Substitutions in a nanobody against a PAAR domain-containing protein

The target is a PAAR domain-containing protein from Osedax symbiont Rs1.

Target sequence: MSYIIRQGDPTTTGGSVTQGHGLFETFGKPTTLEGMIATCPACKKGSGPIKPVSKRSCDVEGKVVIIQGDIVQCGCSPGANTVIATQFEATATA

Starting nanobody, numbered sequentially along the chain: QVQLVESGGGLVQAGGSLRLSCAASESISSALLLGWFRQAPGPEREFVATIVVIDGRTYYRNSVKGRFTISRDNAKNTVYLQMNNMKPEDTAVYYCAALYPDRRNPGGYVWYWGQGTQVTVSS

Backbone model:
Amino acid sequence: MSYIIRQGDPTTTGGSVTQGHGLFETFGKPTTLEGMIATCPACKKGSGPIKPVSKRSCDVEGKVVIIQGDIVQCGCSPGANTVIATQFEATATA
Amino acid sequence: QVQLVESGGGLVQAGGSLRLSCAASESISSALLLGWFRQAPGPEREFVATIVVIDGRTYYRNSVKGRFTISRDNAKNTVYLQMNNMKPEDTAVYYCAALYPDRRNPGGYVWYWGQGTQVTVSS
Repeated sequence: MSYIIRQGDPTTTGGSVTQGHGLFETFGKPTTLEGMIATCPACKKGSGPIKPVSKRSCDVEGKVVIIQGDIVQCGCSPGANTVIATQFEATATA
Repeated sequence: QVQLVESGGGLVQAGGSLRLSCAASESISSALLLGWFRQAPGPEREFVATIVVIDGRTYYRNSVKGRFTISRDNAKNTVYLQMNNMKPEDTAVYYCAALYPDRRNPGGYVWYWGQGTQVTVSS
């Protein structure tokens, strides 16, 4: 399931993706790229950059697009906070 | 509106087990995310376990991994949390939560929360 993540998408710990590329949209919302920030209400750090956990072929200006299941590097245990797609057509496969 | 009702909370001795249930008023197969959160005295509400509905993947807070198991029964519209080998630090109010698509705002979503069930682990 390689569904592309956009600004505003939720996370598994109850957070949301706060950033996306202003000039590159997926179905009307800014597409999220590696290193962009998601929040986490479940830890003291409260947010962190989103890191890709698999190889994929889709990138914008040398940064890969973020897909469902990529990890938010917040204060929770590694792998506990991941991003959830809200659209199910656009994908970024290897 | 979606209503979530937790049950199964109570008092348990350290090392014991409890199973929490959460009955939903709408189909849980239509949700984006199902989960359990908890709030201990003082700290903010914290993530415990979630299921991503579309792919069935489960995610756990590290301190409960291997002891707690989230599951679901789509036919009963119920989410479960099996809590084994419980510790005093697991004492909290446990909340069922579900994330659904927002029918009023396409591409949006809405969180629904239960009222919570108390779990107390004594030594």

Every structure here, and the effect of every sequence change, is predicted by computation rather than measured.

The first trial makes p.Leu32Ser in the binder's CDR1. The starting design, which is the parent, has no reliably placed pose, so Leu32 has no known partner. The variant ranks lower and is also poorly placed. Serine removes a hydrophobic side chain, but no contacts are available to explain the result.

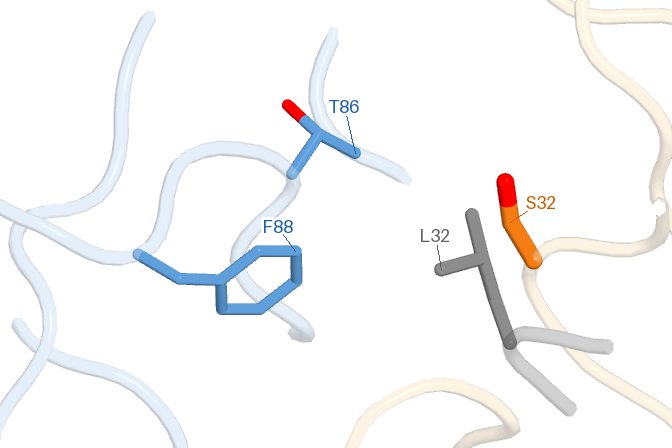
The p.Leu32Ser site near target Thr86 and Phe88, with the old side chain in gray, the new one in orange and target residues in blue. The close-ups each come from a single predicted structure, whose polar contacts are dashed; the discussion ignores those that don't recur across predictions.

The second trial pairs p.Gly107Ser with p.Trp111Asn in CDR3, where neither original residue has dependable contacts. This design scores below the parent, and its position stays uncertain. Losing a large aromatic ring or a flexible glycine could each matter.

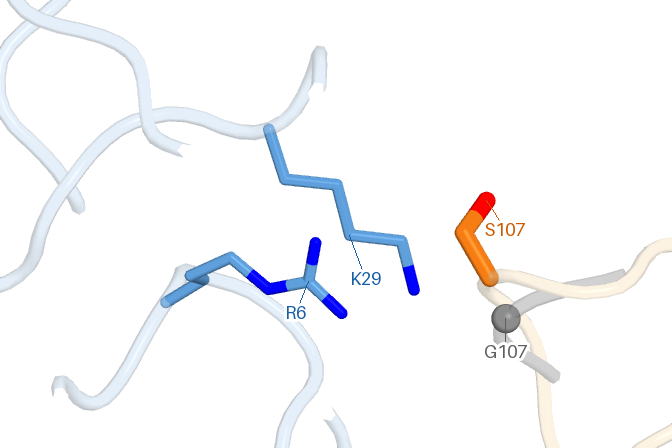
Close-up of p.Gly107Ser with target Arg6 and Lys29.

Next, p.Leu32Asn and p.Leu33Asn replace neighboring CDR1 leucines whose partners are unresolved. The pair underperforms in silico, with no convincing pose. Both polar replacements tried at binder position 32 have lost ground, which hints at a use for hydrophobic surface in this loop.

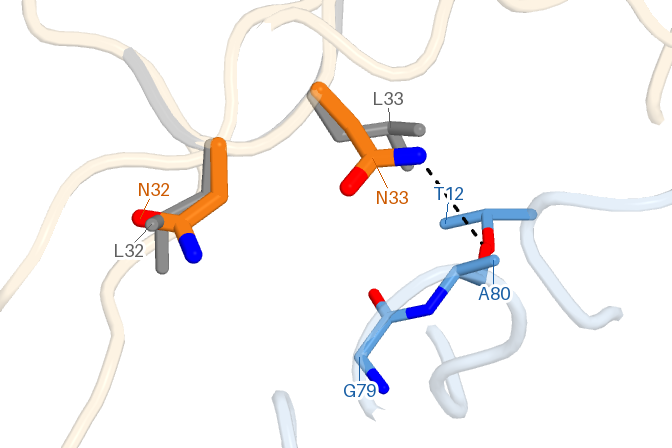
The p.Leu32Asn and p.Leu33Asn sites with target Thr12, Gly79 and Ala80, the old binder overlaid on the new pose.

The fourth trial combines p.Leu33Arg in CDR1 with p.Leu99Gly in CDR3, again at residues without assignable contacts. It ranks worse, and the docking remains doubtful. One substitution adds a charge and the other deletes a side chain, and their effects cannot be separated.

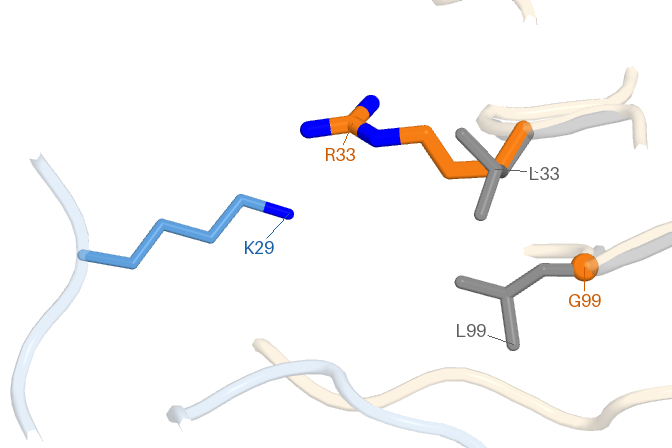
The p.Leu33Arg and p.Leu99Gly sites with target Lys29, the old binder overlaid on the new pose.

In the fifth trial, p.Gly108Arg and p.Tyr109Phe alter adjacent CDR3 residues whose place on the target is unknown. The variant scores below the parent and finds no settled pose. Arginine adds bulk and charge, while phenylalanine drops the tyrosine hydroxyl, and either might be responsible.

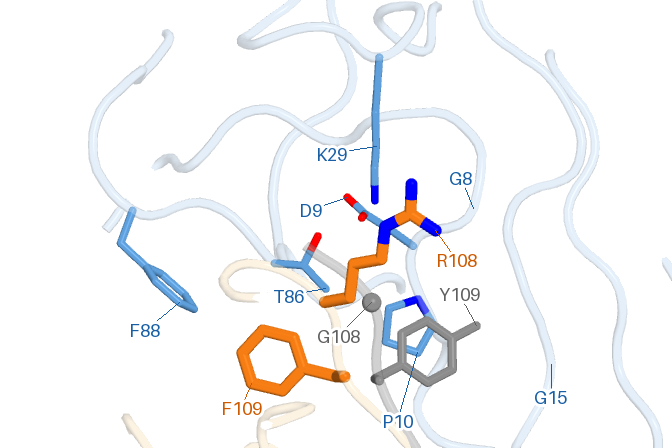
Close-up of p.Gly108Arg and p.Tyr109Phe with target residues including Gly8, Asp9, Pro10 and Lys29.

The sixth trial joins p.Tyr109Phe to p.Ile54Glu in CDR2, where Ile54 likewise has no established partner. It ranks lower, still without a trustworthy pose. The missing hydroxyl is common to this trial and the previous one, but the accompanying substitutions prevent a firm conclusion.

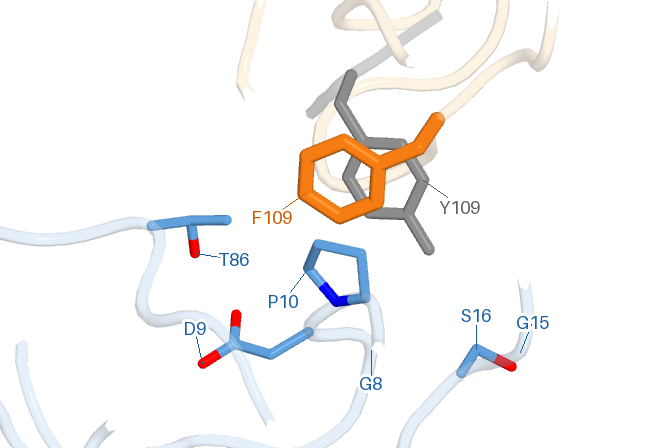
Close-up of p.Tyr109Phe with target residues including Gly8, Asp9, Pro10 and Thr86.

The seventh trial makes p.Ile54Val alone, shortening that same unplaced side chain by one carbon. The design underperforms in silico, and its orientation is still unclear. A smaller hydrophobic residue apparently offers nothing here, and the starting design remains the parent.

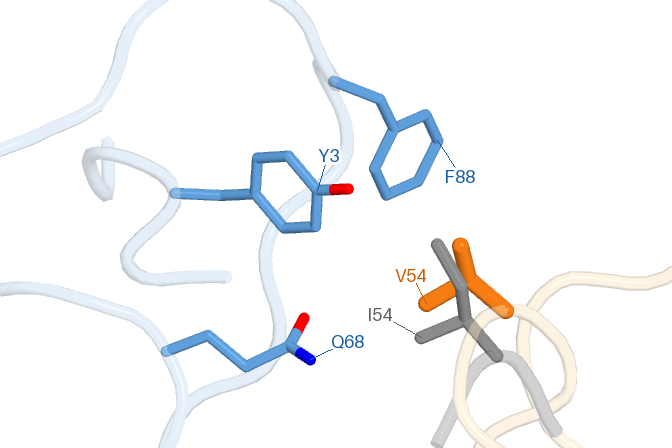
Close-up of p.Ile54Val with target Tyr3, Gln68 and Phe88.

The eighth trial combines p.Ile54Thr in CDR2 with p.Gly107Asp in CDR3, two positions with no reliable contacts in the parent. The design ranks higher and becomes the parent, now with a credible pose. Binder Thr54 hydrogen-bonds to target Gln68 and lies against Phe88. Binder Asp107 forms a salt bridge with target Arg6 and meets Lys29 through both packing and a backbone hydrogen bond. Threonine resembles valine in shape but carries a hydroxyl, and aspartate complements a basic patch in a way that glycine and serine cannot. Either or both may help fix the pose.

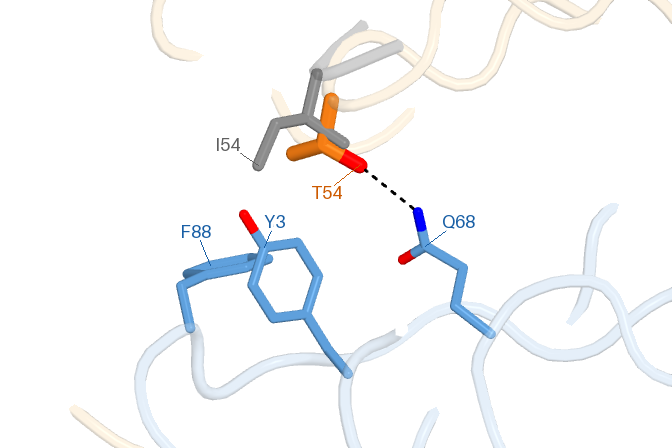
Close-up of p.Ile54Thr with target Tyr3, Gln68 and Phe88.

The ninth trial makes p.Leu99Ile in CDR3, where the leucine rests against target Pro10. The modelled interface improves greatly, and the substitution is carried forward. Isoleucine touches the same proline, so the contacts do not explain the size of the gain. Its branch lies closer to the backbone, which may fit the proline ring better or steady the base of the loop.

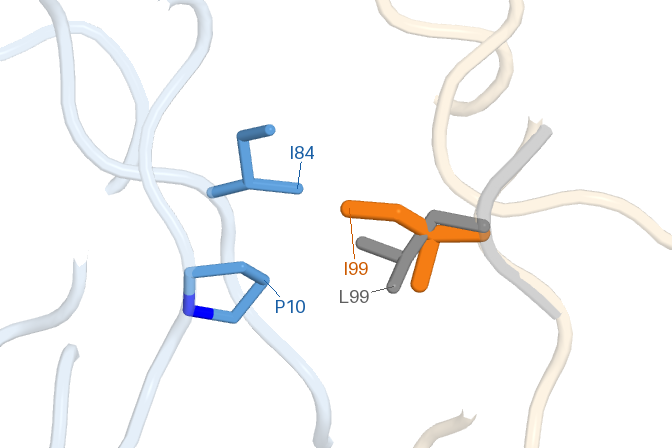
Close-up of p.Leu99Ile with target Pro10 and Ile84.

The tenth trial pairs p.Leu33Phe in CDR1 with p.Asp55Ser in CDR2. In the parent, Leu33 sits against target Thr12 and Ile84, and Asp55 hydrogen-bonds to target Gln68. The variant scores far below the parent and no longer docks convincingly. A rigid ring may crowd the leucine's space, or serine may be too short to reach Gln68; this trial cannot distinguish the two.

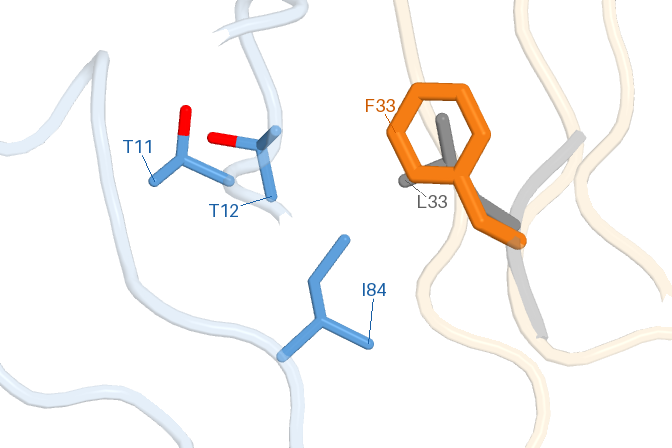
Close-up of p.Leu33Phe with target Thr11, Thr12 and Ile84.

The eleventh trial, p.Val52His, changes a CDR2 residue that also contacts target Ile84. It ranks far worse, and the pose becomes unreliable. Because the substitution is made alone, the loss belongs to this position. A compact aliphatic side chain suits an isoleucine partner, whereas the larger, polar imidazole probably fits poorly.

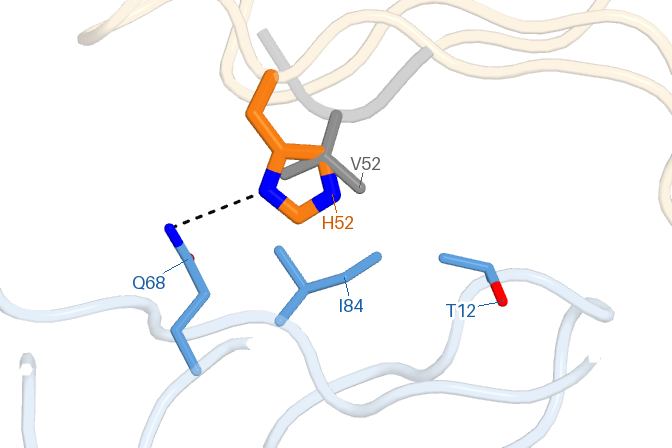
Close-up of p.Val52His with target Thr12, Gln68 and Ile84.

The twelfth trial introduces p.Leu33Met in CDR1 and p.Trp111Tyr in CDR3. Leu33 touches target Thr12 and Ile84, while Trp111 lies over target Gly14. The modelled interface deteriorates. Binder Met33 keeps Ile84 but loses Thr12, and Tyr111 only grazes target Thr11 and Gly14. Glycine leaves the backbone exposed, and a broad indole may cover it better than a single ring, although the methionine could also account for the decline.

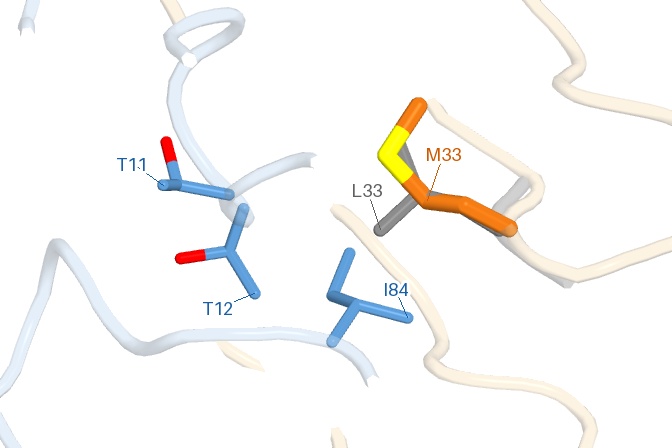
Close-up of p.Leu33Met with target Thr11, Thr12 and Ile84.

The thirteenth trial makes p.Tyr109Ser in CDR3. The tyrosine hydrogen-bonds to the backbone of target Gly8 and nestles against Asp9, Pro10 and Thr86. The design ranks much lower than the parent. Serine loses the hydrogen bond and merely brushes Pro10 and Thr86. The ring probably both supplies packing and holds the hydroxyl within reach of the target. The earlier phenylalanine variants are consistent with a need for both features, though they do not prove it.

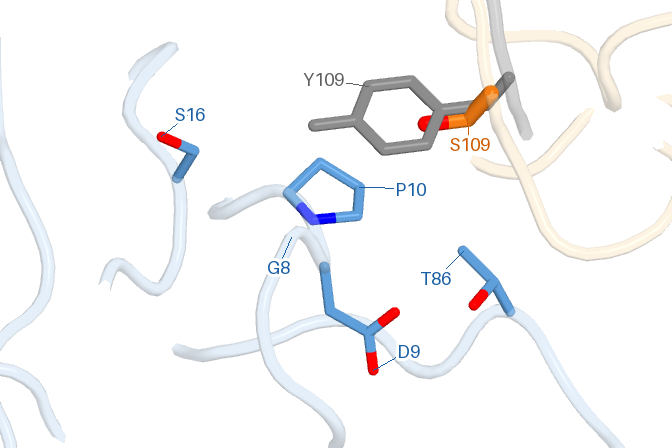
Close-up of p.Tyr109Ser with target Gly8, Asp9, Pro10, Ser16 and Thr86.

The fourteenth trial combines p.Thr50Asp and p.Thr54Asn in CDR2. Binder Thr50 makes only glancing contact with target Thr12, while Thr54 hydrogen-bonds to target Gln68 and touches Phe88. The pair outperforms the parent in silico, and both substitutions are kept. Asp50 now packs against Thr12, which binder Leu33 ceases to touch. Asn54 retains the bond to Gln68 but gives up Phe88. Closer contact at Thr12 or a well-matched amide at Gln68 could explain the gain, and neither substitution is tested alone.

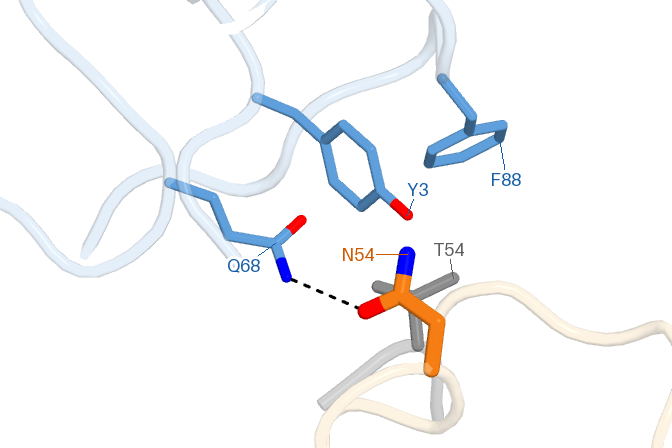
Close-up of p.Thr54Asn with target Tyr3, Gln68 and Phe88.

The fifteenth trial makes p.Asn54Leu, replacing a CDR2 residue that hydrogen-bonds to target Gln68 with one of similar size. It scores far below the parent. Leucine gains packing against target Tyr3 and Phe88, but its side chain cannot form the hydrogen bond. The polar link appears to be worth more here than contact with the aromatic rings.

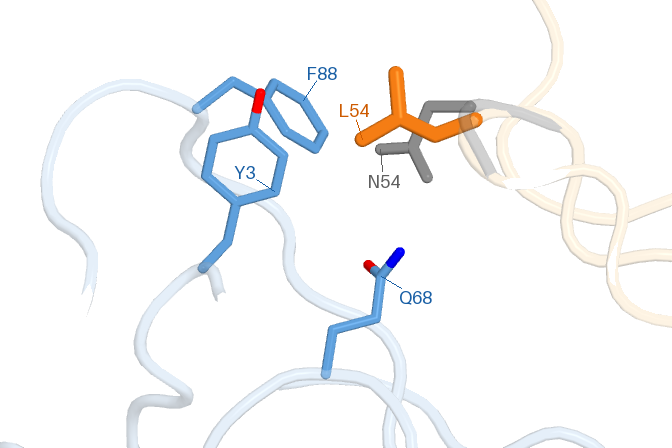
Close-up of p.Asn54Leu with target Tyr3, Gln68 and Phe88.

The sixteenth trial, p.Asn54Arg, replaces the same partner of target Gln68 with a long, charged residue. The variant ranks worse. Arginine also lies against target Tyr3 and Phe88 without bonding to Gln68, and binder framework Phe37 picks up a contact with target Gly14. These additions do not compensate. Together with the earlier isoleucine, valine and glutamate variants, this suggests that binder position 54 suits a short, neutral, polar side chain.

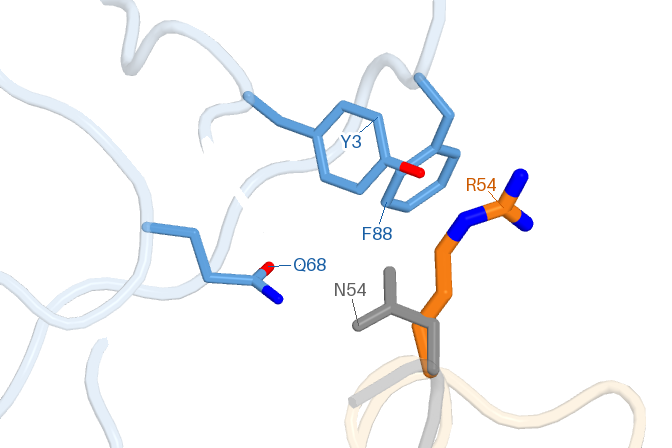
Close-up of p.Asn54Arg with target Tyr3, Gln68 and Phe88.

The best design overall comes from the fourteenth trial. It carries p.Thr50Asp, p.Ile54Asn, p.Leu99Ile and p.Gly107Asp, ranks far higher than the starting nanobody, and has a confidently predicted interface.

Final sequence: QVQLVESGGGLVQAGGSLRLSCAASESISSALLLGWFRQAPGPEREFVADIVVNDGRTYYRNSVKGRFTISRDNAKNTVYLQMNNMKPEDTAVYYCAAIYPDRRNPDGYVWYWGQGTQVTVSS

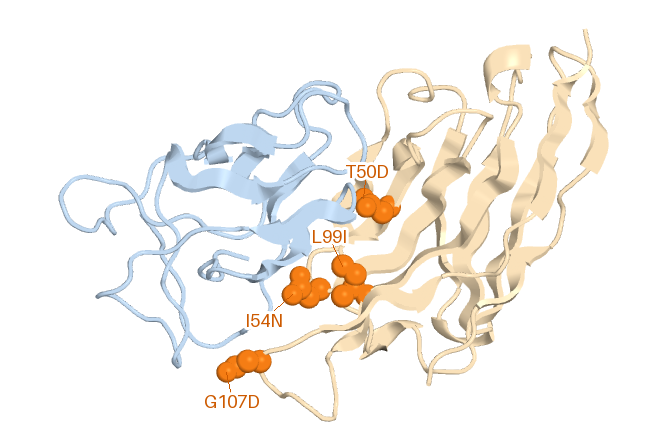
The whole final complex, with the target in pale blue, the binder in pale orange and side chains that differ from the start as orange spheres.

Against this target, the predictions favor close packing supported by a few well-placed polar contacts. In CDR3, they favor isoleucine at binder position 99 against target Pro10, and tyrosine at 109 to cover that proline and reach the Gly8 backbone. In CDR2, they favor compact, hydrophobic Val52 against target Ile84, and a short polar residue such as Asn54 to hydrogen-bond with Gln68. These positions have the clearest support, because each was varied on its own.

Paired substitutions give more tentative support to binder Asp107 facing target Arg6 and Lys29, Asp50 against Thr12, Asp55 at Gln68, Leu33 on Ile84 and Trp111 over Gly14. Binder Leu32 contacts target Phe88 and seems best left hydrophobic. The remaining modelled contacts include binder Phe37 and Phe47 on target Thr13, Tyr59 on Thr12 and Thr82, and Asn62 on Ser77, all at positions that were never varied.

The predictions disfavor bulkier or polar residues against target Ile84, shrinking the aromatic side chains of CDR3, and trading the hydrogen bond between binder position 54 and target Gln68 for extra packing on Tyr3 and Phe88.